Fitting an antibody to a helical face of valine–tRNA ligase

How does an antibody grip a surface that is largely comfortable in water? This site on valine–tRNA ligase from Gammaproteobacteria consists of helices and a connecting loop, rich in carboxylates and amides, with small hydrophobic patches between them. A binder must replace the hydrogen bonds of the water it displaces while covering the exposed hydrocarbon. Every structure and binding effect here is predicted by computation, and none has been measured.

Target: MADLIDKEAELARLAKEVAKLDKDISLAEGKLNNPKFTDKAPAEIIAKEQEKLAQAQQAKEKLLQHKVRIETL

Starting antibody Fv: VH: EVKLVESGGGLVQPGGSLKLSCATSGFSFKYTWMYWVRQNSEKRLEWVAFILGYGGNAFYADIVKGRFTISRDNAKNTLYLQMSRLKSEDTAMYYCTRQQLVRSPSGKLVPIFADWGQGTLVTVSA VL: DIQMTQTTSSLSASLGDRVTISCRASQDIKNWLNWYQQKPDGTVKLLIFYASELHSGVPSRFSGSGSGTDYSLTISNLEQEDIATYFCQQIVRIRFTFGGGTKLEIL

Structure prediction before any mutation:
């Protein structure tokens, strides 16, 4: 079963996905850490950014867990 | 099952310091926005400080800015409030609570505070 | 800053009664309002979110209504366990604020 997985190709694919999520995380954090945004934006807009951030963080965590499993094959 | 347990309250003189703790379990603490909310003797509730998830920034009510510091230890699932230069106005029950986002039937994403600890009492008195 | 006012600080009612608790905002909050119950022992529970939505596990005898600046929490068929203080909270801004609370006693 492990022999059917191209380990290096899968790790490269995961690295690209994590990099996209890191960019999403950085953008959402930038908005949420800016008092000009948080003091002026409606609660609805802030909640949407918070949801984006949480989803990206959780997706990244799952990808990193998968990466660890692949690395140990 | 979510648990939030505050500790570290007590009697302190004006100008003194205290550090509050909130031990948590039953949810993904590191991704959760965490709050300190206090209730004074007139029963008025006010948020004091909150801290964004993961390595996020802290926010403070104007009345405590520069005197209080909120922090989190994600490895221990614990929230802290360092209080310095305490005043009699800071006398209150201090609650730890977490923010959740829930979706209304109309699709609105709404912040709620459904889980609160039992509180820890801080009394600032000469 | 958005001020939340609960004009009635205390009210008394009998078991089985219907009571209404009012909350007024200093500006239009567009239903961005939650209701909380605080038991005498200090335990805080969420009852209603977004002005009218019943939180999971909350008895259906609780309901919320209102719009704009004027909001209400209604408790139908009052029970002994409803002895508590009730708070409204605006969440239209990240710097949320609470009303002063309405203490409910049962005679």
């Amino acid at each position: 079963m492990a022999d059917l997985i191209d380990k290096e190709a899968e790790l490269a694919r995961l690295a690209k996905e994590v990099a996209k999520l890191d960019k999403d995380i950085s953008l959402a954090e930038g908005k949420l850490n800016n008092p000009k945004f948080t003091d002026k934006a409606p609660a609805e807009i802030i909640a949407k950014e918070q949801e984006k951030l949480a989803q990206a963080q959780q997706a990244k965590e799952k990808l990193l867990q998968h990466k660890v499993r692949i690395e140990t094959l | 099952e979510v648990k939030l347990v505050e500790s570290g309250g007590g009697l302190v003189q004006p100008g003194g310091s205290l550090k509050l703790s909130c031990a948590t379990s039953g949810f993904s603490f590191k991704y959760t926005w965490m709050y300190w909310v206090r209730q004074n003797s007139e029963k008025r509730l006010e948020w004091v400080a909150f801290i964004l998830g993961y390595g996020g920034n802290a926010f403070y009510a104007d009345i405590v800015k520069g005197r209080f510091t909120i922090s989190r230890d994600n490895a221990k699932n614990t929230l802290y409030l360092q209080m310095s230069r305490l005043k009699s106005e800071d006398t209150a029950m201090y609650y730890c609570t977490r923010q959740q986002l829930v979706r209304s039937p109309s699709g609105k994403l709404v912040p709620i505070f459904a889980d609160w600890g039992q509180g820890t009492l801080v009394t600032v008195s000469a | 800053d958005i001020q939340m006012t609960q004009t009635t600080s205390s009210l008394s009612a009998s078991l089985g009664d219907r009571v209404t608790i009012s909350c007024r905002a200093s500006q239009d909050i567009k239903n961005w309002l939650n209701w909380y119950q605080q038991k005498p022992d200090g335990t805080v529970k969420l009852l209603i979110f977004y002005a009218s939505e019943l939180h999971s596990g909350v008895p259906s005898r609780f309901s919320g209504s209102g719009s704009g600046t004027d909001y209400s929490l209604t408790i139908s068929n009052l029970e002994q366990e409803d002895i508590a203080t009730y708070f409204c909270q605006q969440i239209v801004r990240i710097r949320f604020t609470f009303g002063g609370g309405t203490k409910l006693e049962i005679l």

Antibody residues are marked HC (heavy chain) or LC (light chain), and unmarked residues belong to the target. Numbering runs sequentially along each chain.

At the start, HC Lys30, HC Arg103, HC Lys108 and LC Arg95 form salt bridges with Glu61, Glu51, Glu44 and Asp39, respectively. Between them, HC Trp33 and HC Leu101 flank Gln50. Each round makes one or more swaps in the incumbent, the best design so far.

What happens when LC Arg93Asp and LC Arg95Asn are made together in CDR-L3?

Result: The pair is predicted to destabilize the complex severely, and the starting design stays. The arginines had bonded to the Lys40 backbone and the Asp39 carboxylate, but the variant yields no reliable pose. Trading two positive charges for an acid and an amide plausibly suits this loop poorly.

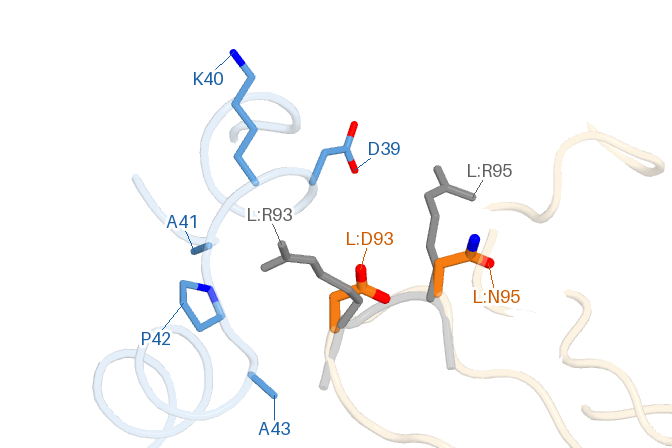
LC Arg93Asp and LC Arg95Asn near Asp39 and Lys40, with old side chains gray, new ones orange and target residues blue. Throughout, dashed lines are the polar contacts of just the one model drawn; some don't hold up in repeat predictions, and the text doesn't count them.

How do HC Asn57Arg, HC Ala114Gly and LC Trp32Phe fare?

Result: They are predicted to stabilize the complex, and all are carried forward. In CDR-H2, the asparagine touched only Asn33, while the longer arginine also reaches Pro35 and hydrogen-bonds to Thr38. LC Phe32 lies against Glu44 as tryptophan did, HC 114 has no steady contact either way, and LC Ile94 loses Thr38. The arginine's reach is a likely contributor, though not isolated here.

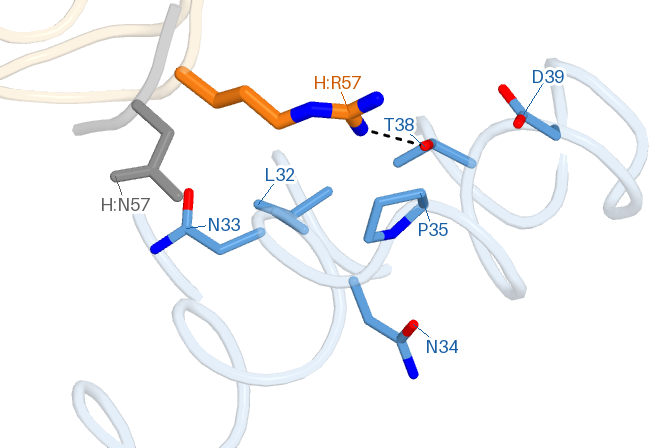
HC Asn57Arg beside Asn33, Pro35 and Thr38.

What about HC Leu52Ile with HC Leu101Glu?

Result: A large predicted destabilization leaves the incumbent in place. HC Leu52 only grazed Leu32, whereas HC Leu101 in CDR-H3 rested on Ala47 and Gln50. No dependable pose emerges, but a carboxylate on that patch, close to Glu51, would be expected to cost both desolvation and repulsion.

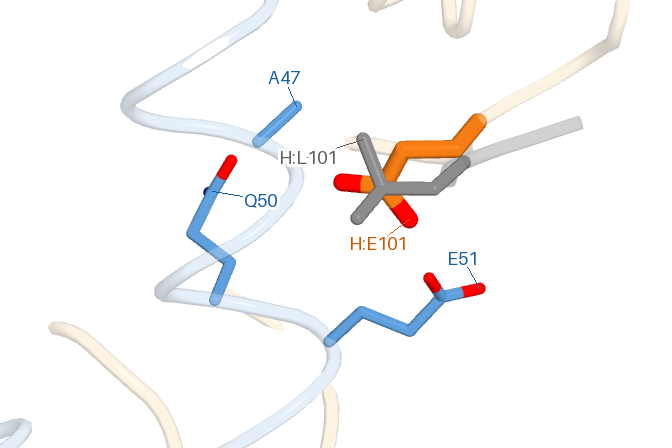
HC Leu101Glu with Ala47, Gln50 and Glu51.

What follows from HC Lys108His and LC Val92Ala?

Result: The complex is predicted to be stabilized, and both swaps join the incumbent. The CDR-H3 lysine had drifted to the margin of Glu44, whereas histidine both lies against it and hydrogen-bonds to it. LC Ala92 keeps the bond to Ala43, which runs backbone to backbone. A compact ring may hold Glu44 better than a flexible lysine, although either swap could contribute.

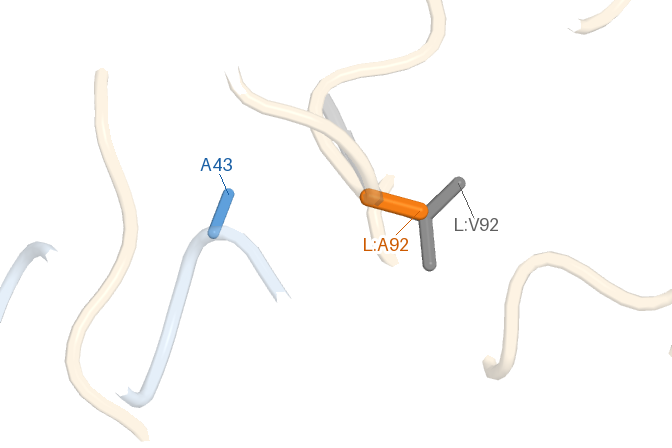
LC Val92Ala next to Ala43.

Suppose two phenylalanines arrive together, as HC Trp33Phe and HC Leu101Phe?

Result: They are predicted to destabilize the complex greatly and are dropped. In CDR-H1, tryptophan spanned Leu32, Ile46 and Gln50, while the smaller ring meets Gln50 and Leu53. HC Phe101 retains leucine's partners. Some contacts appear elsewhere, but HC Arg57 loses Pro35 and Thr38, and HC Phe59 loses Thr38, suggesting that changes at the center unsettle the edge.

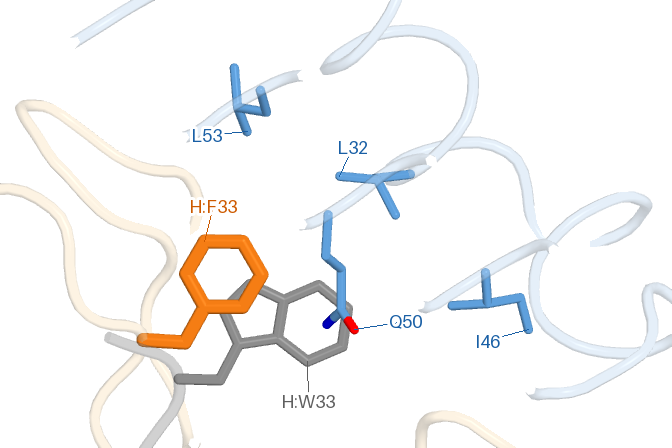
HC Trp33Phe among Leu32, Ile46, Gln50 and Leu53.

Where do HC Tyr31Lys, HC Tyr54Pro and LC Ile94Phe lead?

Result: The prediction is a strongly destabilized complex, so none is kept. HC Lys31 forms a salt bridge with Glu61 but gives up tyrosine's cover of Gln57 and Gln58. HC Pro54 also leaves Gln57. LC Phe94 adds Thr38 to its Ile46 contact, while HC Arg57 loses its Thr38 bond. Added charge pairing apparently cannot offset these losses.

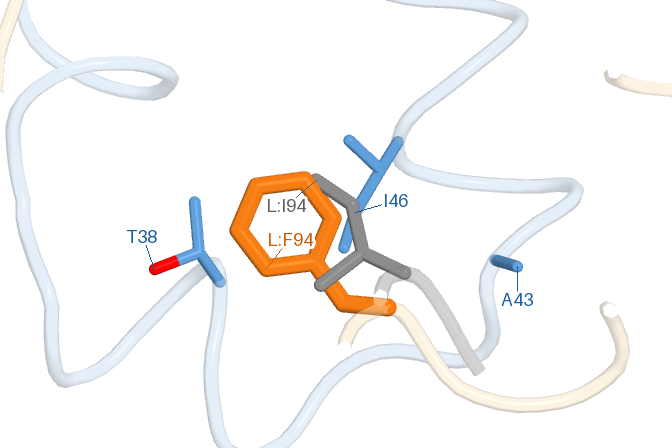
LC Ile94Phe with Thr38, Ala43 and Ile46.

What comes of HC Arg57Asn, HC Leu101Ile and LC Arg95Asn?

Result: This trio is predicted to destabilize the complex sharply and is set aside. The restored HC Asn57 bonds to Asn33 but reaches neither Pro35 nor Thr38. HC Ile101 adds Glu51 to leucine's contacts, and LC 95 loses what had become a faint touch on Asp39. The shortened reach at HC 57 is one plausible cause.

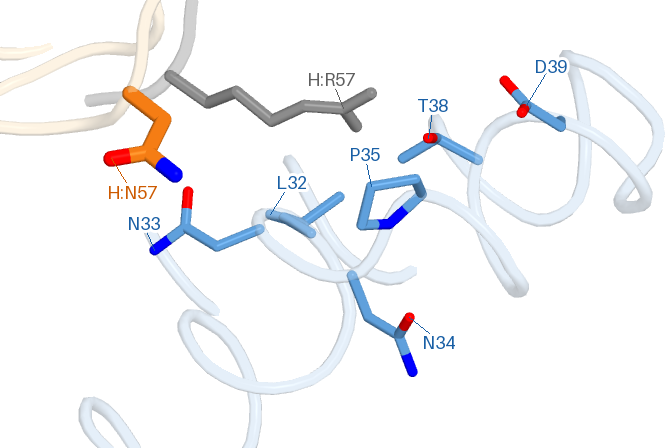
HC Arg57Asn facing Asn33, Pro35 and Thr38.

What does HC Arg57Phe do alone?

Result: It is predicted to destabilize the complex, and arginine stays. The ring retains Asn33 but loses Pro35 and the Thr38 hydrogen bond, even as LC Arg95 regains its salt bridge with Asp39. This single swap suggests that the position needs a long hydrogen-bond donor more than bulk.

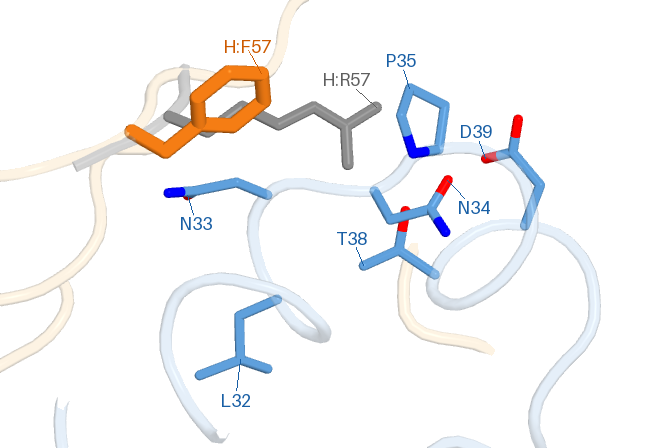
HC Arg57Phe near Asn33, Pro35 and Thr38.

And HC Tyr54Gly, HC Arg57Gly and LC Ile91Val?

Result: Predicted to destabilize the complex, these are not adopted. The glycines merely brush Gln57, Glu29 and Asn33, while LC 91 remains marginal to Ala43. Removing two large CDR-H2 side chains probably uncovers too much of the target.

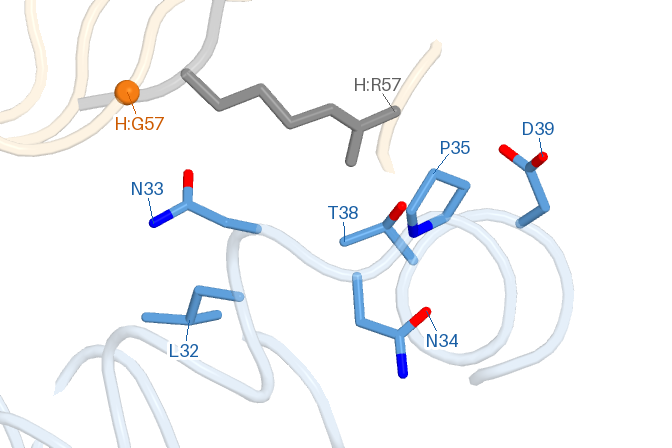
HC Arg57Gly opposite Asn33, Pro35 and Thr38.

How does the design respond to HC Gly53Gln?

Result: This swap is predicted to stabilize the complex and enters the incumbent. Glycine had no steady contact, but glutamine lies against Leu53. HC Arg57 gains a bond to the Leu32 backbone and LC Ile94 gains Ala43, while HC Trp33 and HC Leu52 let go of Leu32. Glutamine probably fills vacant space with its methylenes while offering water a polar tip.

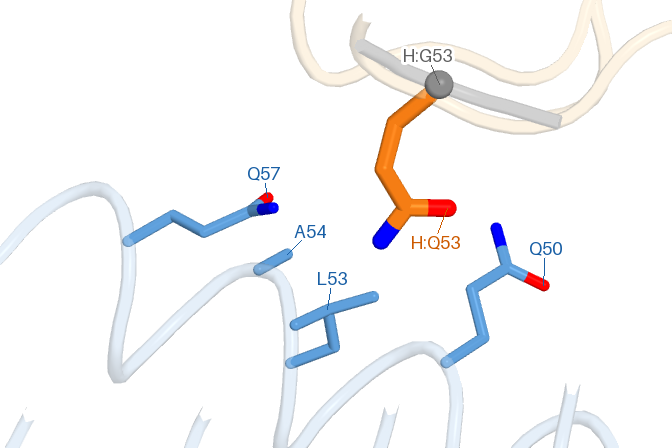
HC Gly53Gln beside Gln50, Leu53 and Gln57.

What is the effect of HC Leu101Phe, HC Arg103Phe and LC Ile91Tyr?

Result: Heavy destabilization is predicted, and the incumbent stands. HC Phe103 forfeits the Glu51 salt bridge with nothing in its place, and the other two rings find no new partners. LC Arg93 also loses its bond to the Lys40 backbone. Leaving Glu51 without a donor may be part of the cost.

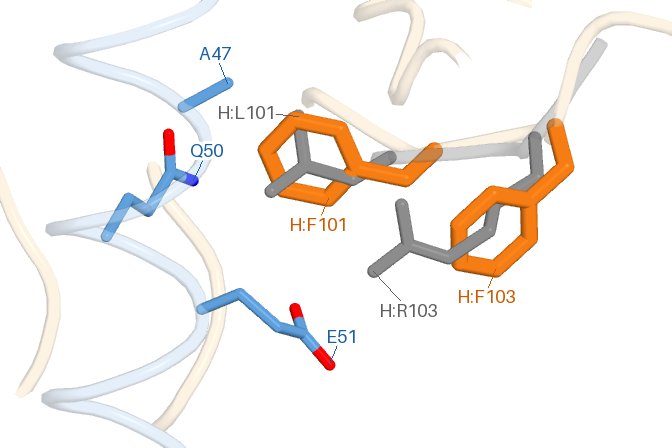
HC Leu101Phe and HC Arg103Phe with Ala47, Gln50 and Glu51.

How about HC Arg103Tyr, LC Phe32Arg and LC Arg95Asn?

Result: The complex is predicted to be about as stable as before, so the incumbent remains. HC Tyr103 replaces the Glu51 salt bridge with a hydrogen bond, LC Arg32 turns a packing contact with Glu44 into a salt bridge, and LC 95 loses its slight touch on Asp39. Both glutamates have polar partners, which may explain the tolerance, though gains and losses could also cancel.

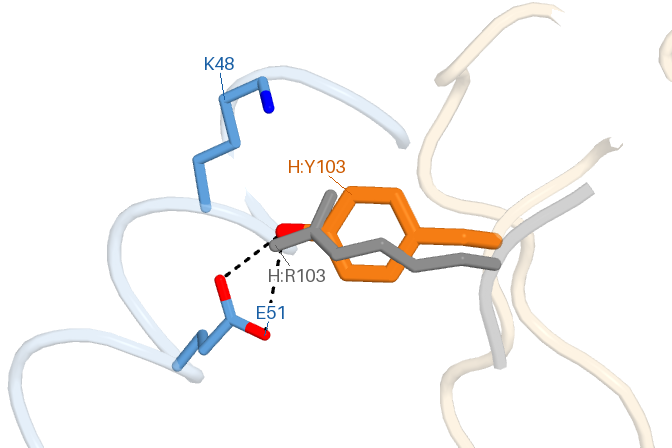
HC Arg103Tyr near Lys48 and Glu51.

What happens with HC Arg57Phe, LC Arg93Lys and LC Arg95Val?

Result: Together they are predicted to destabilize the complex markedly, and they are discarded. HC Phe57 touches only Asn33, giving up Leu32, Pro35 and Thr38. LC Lys93 skims Asp39 and Lys40, whose backbones arginine had bonded, and LC Val95 has no steady partner. Losing hydrogen bonds from both chains probably loosens this end of the site.

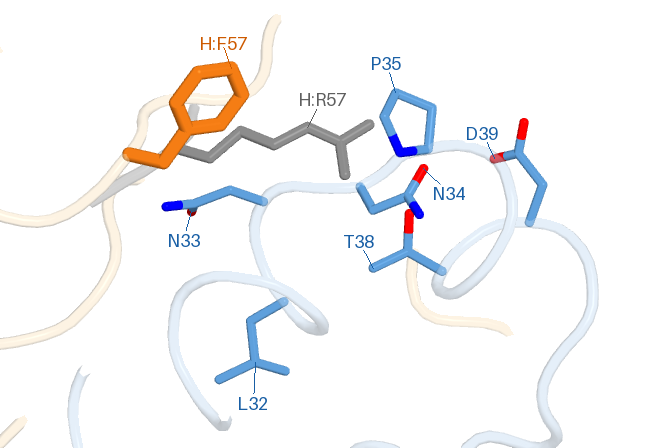
HC Arg57Phe with Leu32, Asn33, Pro35 and Thr38.

Where do HC Gln99Glu and LC Arg93Ser take the design?

Result: They are predicted to destabilize the complex substantially and are not retained. The antibody adopts a different pose, with HC Glu99 pairing with distant Arg69 instead of bonding to Gln50, and LC Ser93 holding nothing. Removing donors for both Gln50 and the Asp39 and Lys40 backbones may leave the original pose poorly anchored.

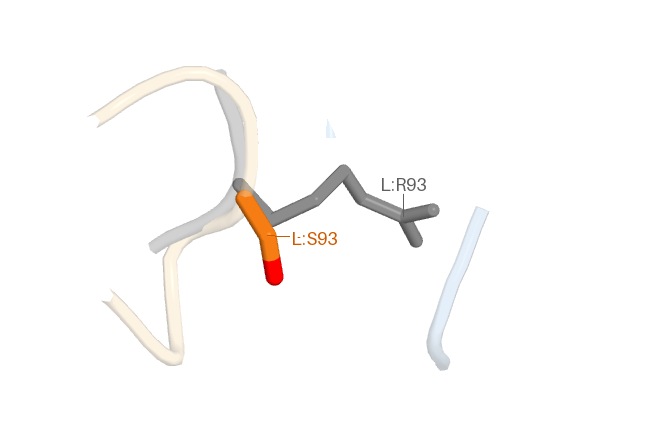
LC Arg93Ser, with the earlier binder overlaid on this round's pose and no target residue near enough to draw.

What does HC Tyr31Asn do by itself?

Result: The model predicts that it destabilizes the complex, so tyrosine stays. The CDR-H1 ring covered Gln57 and Gln58 while its hydroxyl bonded to Glu61. Asparagine only just reaches Gln58 and seems too short for either job.

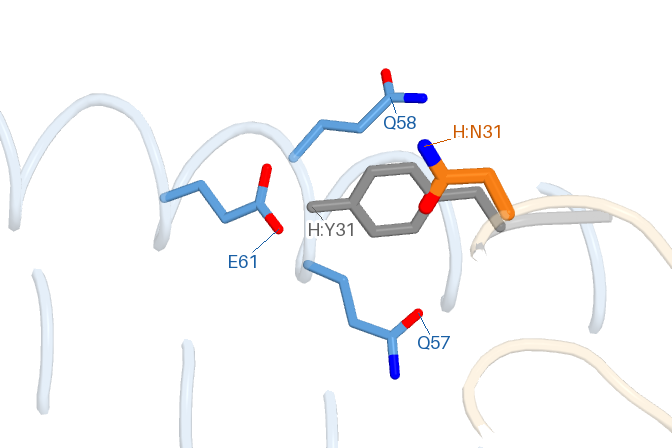
HC Tyr31Asn facing Gln57, Gln58 and Glu61.

And HC Trp33Leu by itself?

Result: It is predicted to destabilize the complex profoundly, and tryptophan is retained. Leucine loses Ile46 and scarcely meets Gln50. HC Leu101 also slips off Gln50, and HC Arg57 and LC Arg93 each lose a bond to the target's backbone. The broad indole appears to seat its neighbors too, consistent with the earlier phenylalanine variant.

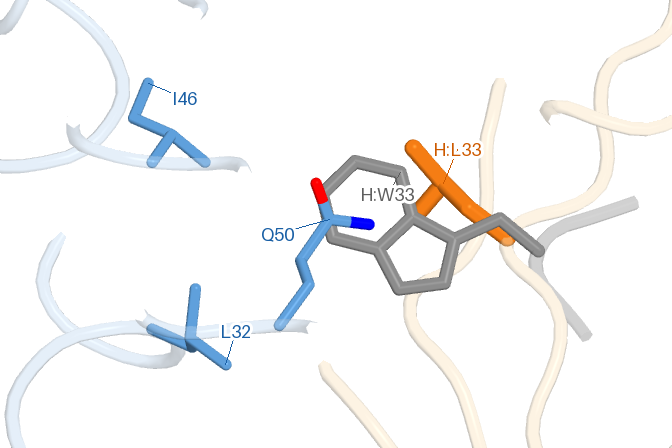
HC Trp33Leu among Leu32, Ile46 and Gln50.

What do HC Gln53Ser, HC Arg57Ile and LC Arg93Val bring?

Result: They bring a large predicted destabilization, and the incumbent holds. HC Ser53 trades contact with Leu53 for a bond to Gln57. HC Ile57 nestles against Glu29, Leu32 and Asn33, and LC Val93 grazes Ala43, but neither side chain can donate a hydrogen bond. The new packing apparently does not replace the arginines' bonds.

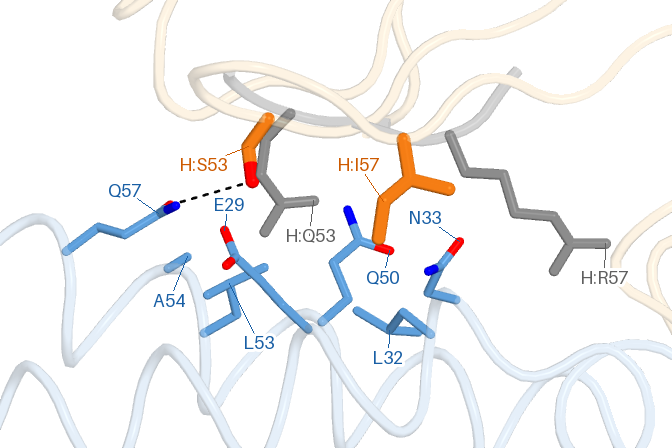
HC Arg57Ile and HC Gln53Ser near Glu29, Leu32, Asn33, Leu53 and Gln57.

What does LC Arg93Lys do on its own?

Result: Predicted stability is essentially unchanged, and the incumbent keeps arginine. Lysine preserves the bond to the Lys40 backbone while losing that to Asp39. A long, positive donor seems sufficient, so the loss when this swap accompanied HC Arg57Phe and LC Arg95Val probably owed more to those companions.

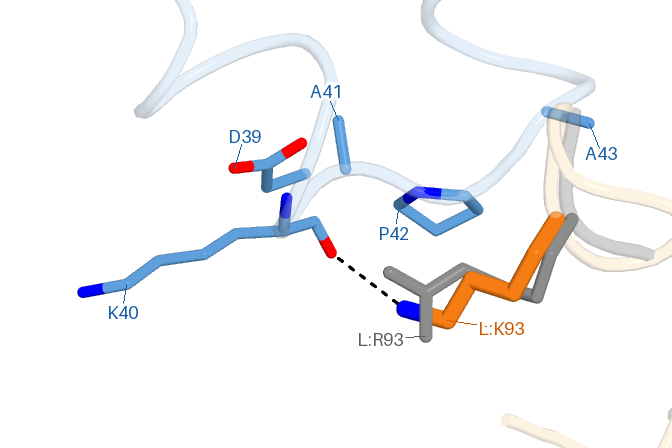
LC Arg93Lys beside Asp39 and Lys40.

The best design overall is the incumbent established by HC Gly53Gln, which also carries HC Asn57Arg, HC Lys108His, HC Ala114Gly, LC Trp32Phe and LC Val92Ala. It is predicted to form a far more stable complex than the starting antibody, with a confidently modelled interface.

Final design: VH: EVKLVESGGGLVQPGGSLKLSCATSGFSFKYTWMYWVRQNSEKRLEWVAFILQYGGRAFYADIVKGRFTISRDNAKNTLYLQMSRLKSEDTAMYYCTRQQLVRSPSGHLVPIFGDWGQGTLVTVSA VL: DIQMTQTTSSLSASLGDRVTISCRASQDIKNFLNWYQQKPDGTVKLLIFYASELHSGVPSRFSGSGSGTDYSLTISNLEQEDIATYFCQQIARIRFTFGGGTKLEIL

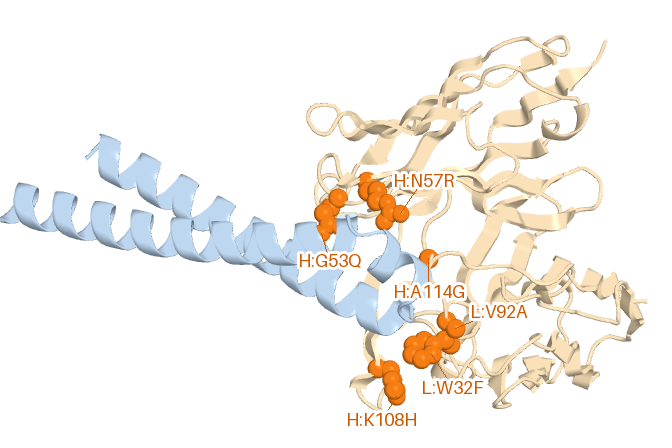
The final complex, with the target pale blue, the antibody pale orange and side chains that differ from the start as orange spheres.

So what does this target want? The predictions favor broad aromatics on its helical face, with tryptophan at HC 33 over Ile46 and Gln50, and tyrosine at HC 31 across Gln57, Gln58 and Glu61. Glutamine at HC 53 adds cover for Leu53. Around the loop they favor long donors, arginine at HC 57 and arginine or lysine at LC 93, which can bond to the target's backbone.

On less direct evidence from combined swaps, they favor HC Tyr54 against Gln57, HC Gln99 bonding to Gln50, HC Leu101 over Ala47, and donors at HC 103 and HC 108 for Glu51 and Glu44. LC Arg95 appears more dispensable.

The predictions argue against shrinking the aromatics, replacing the long donors with short or hydrophobic side chains, and adding acids near this carboxylate-rich face. An extra salt bridge alone is a poor guide, since several variants gain one and are still predicted to be less stable.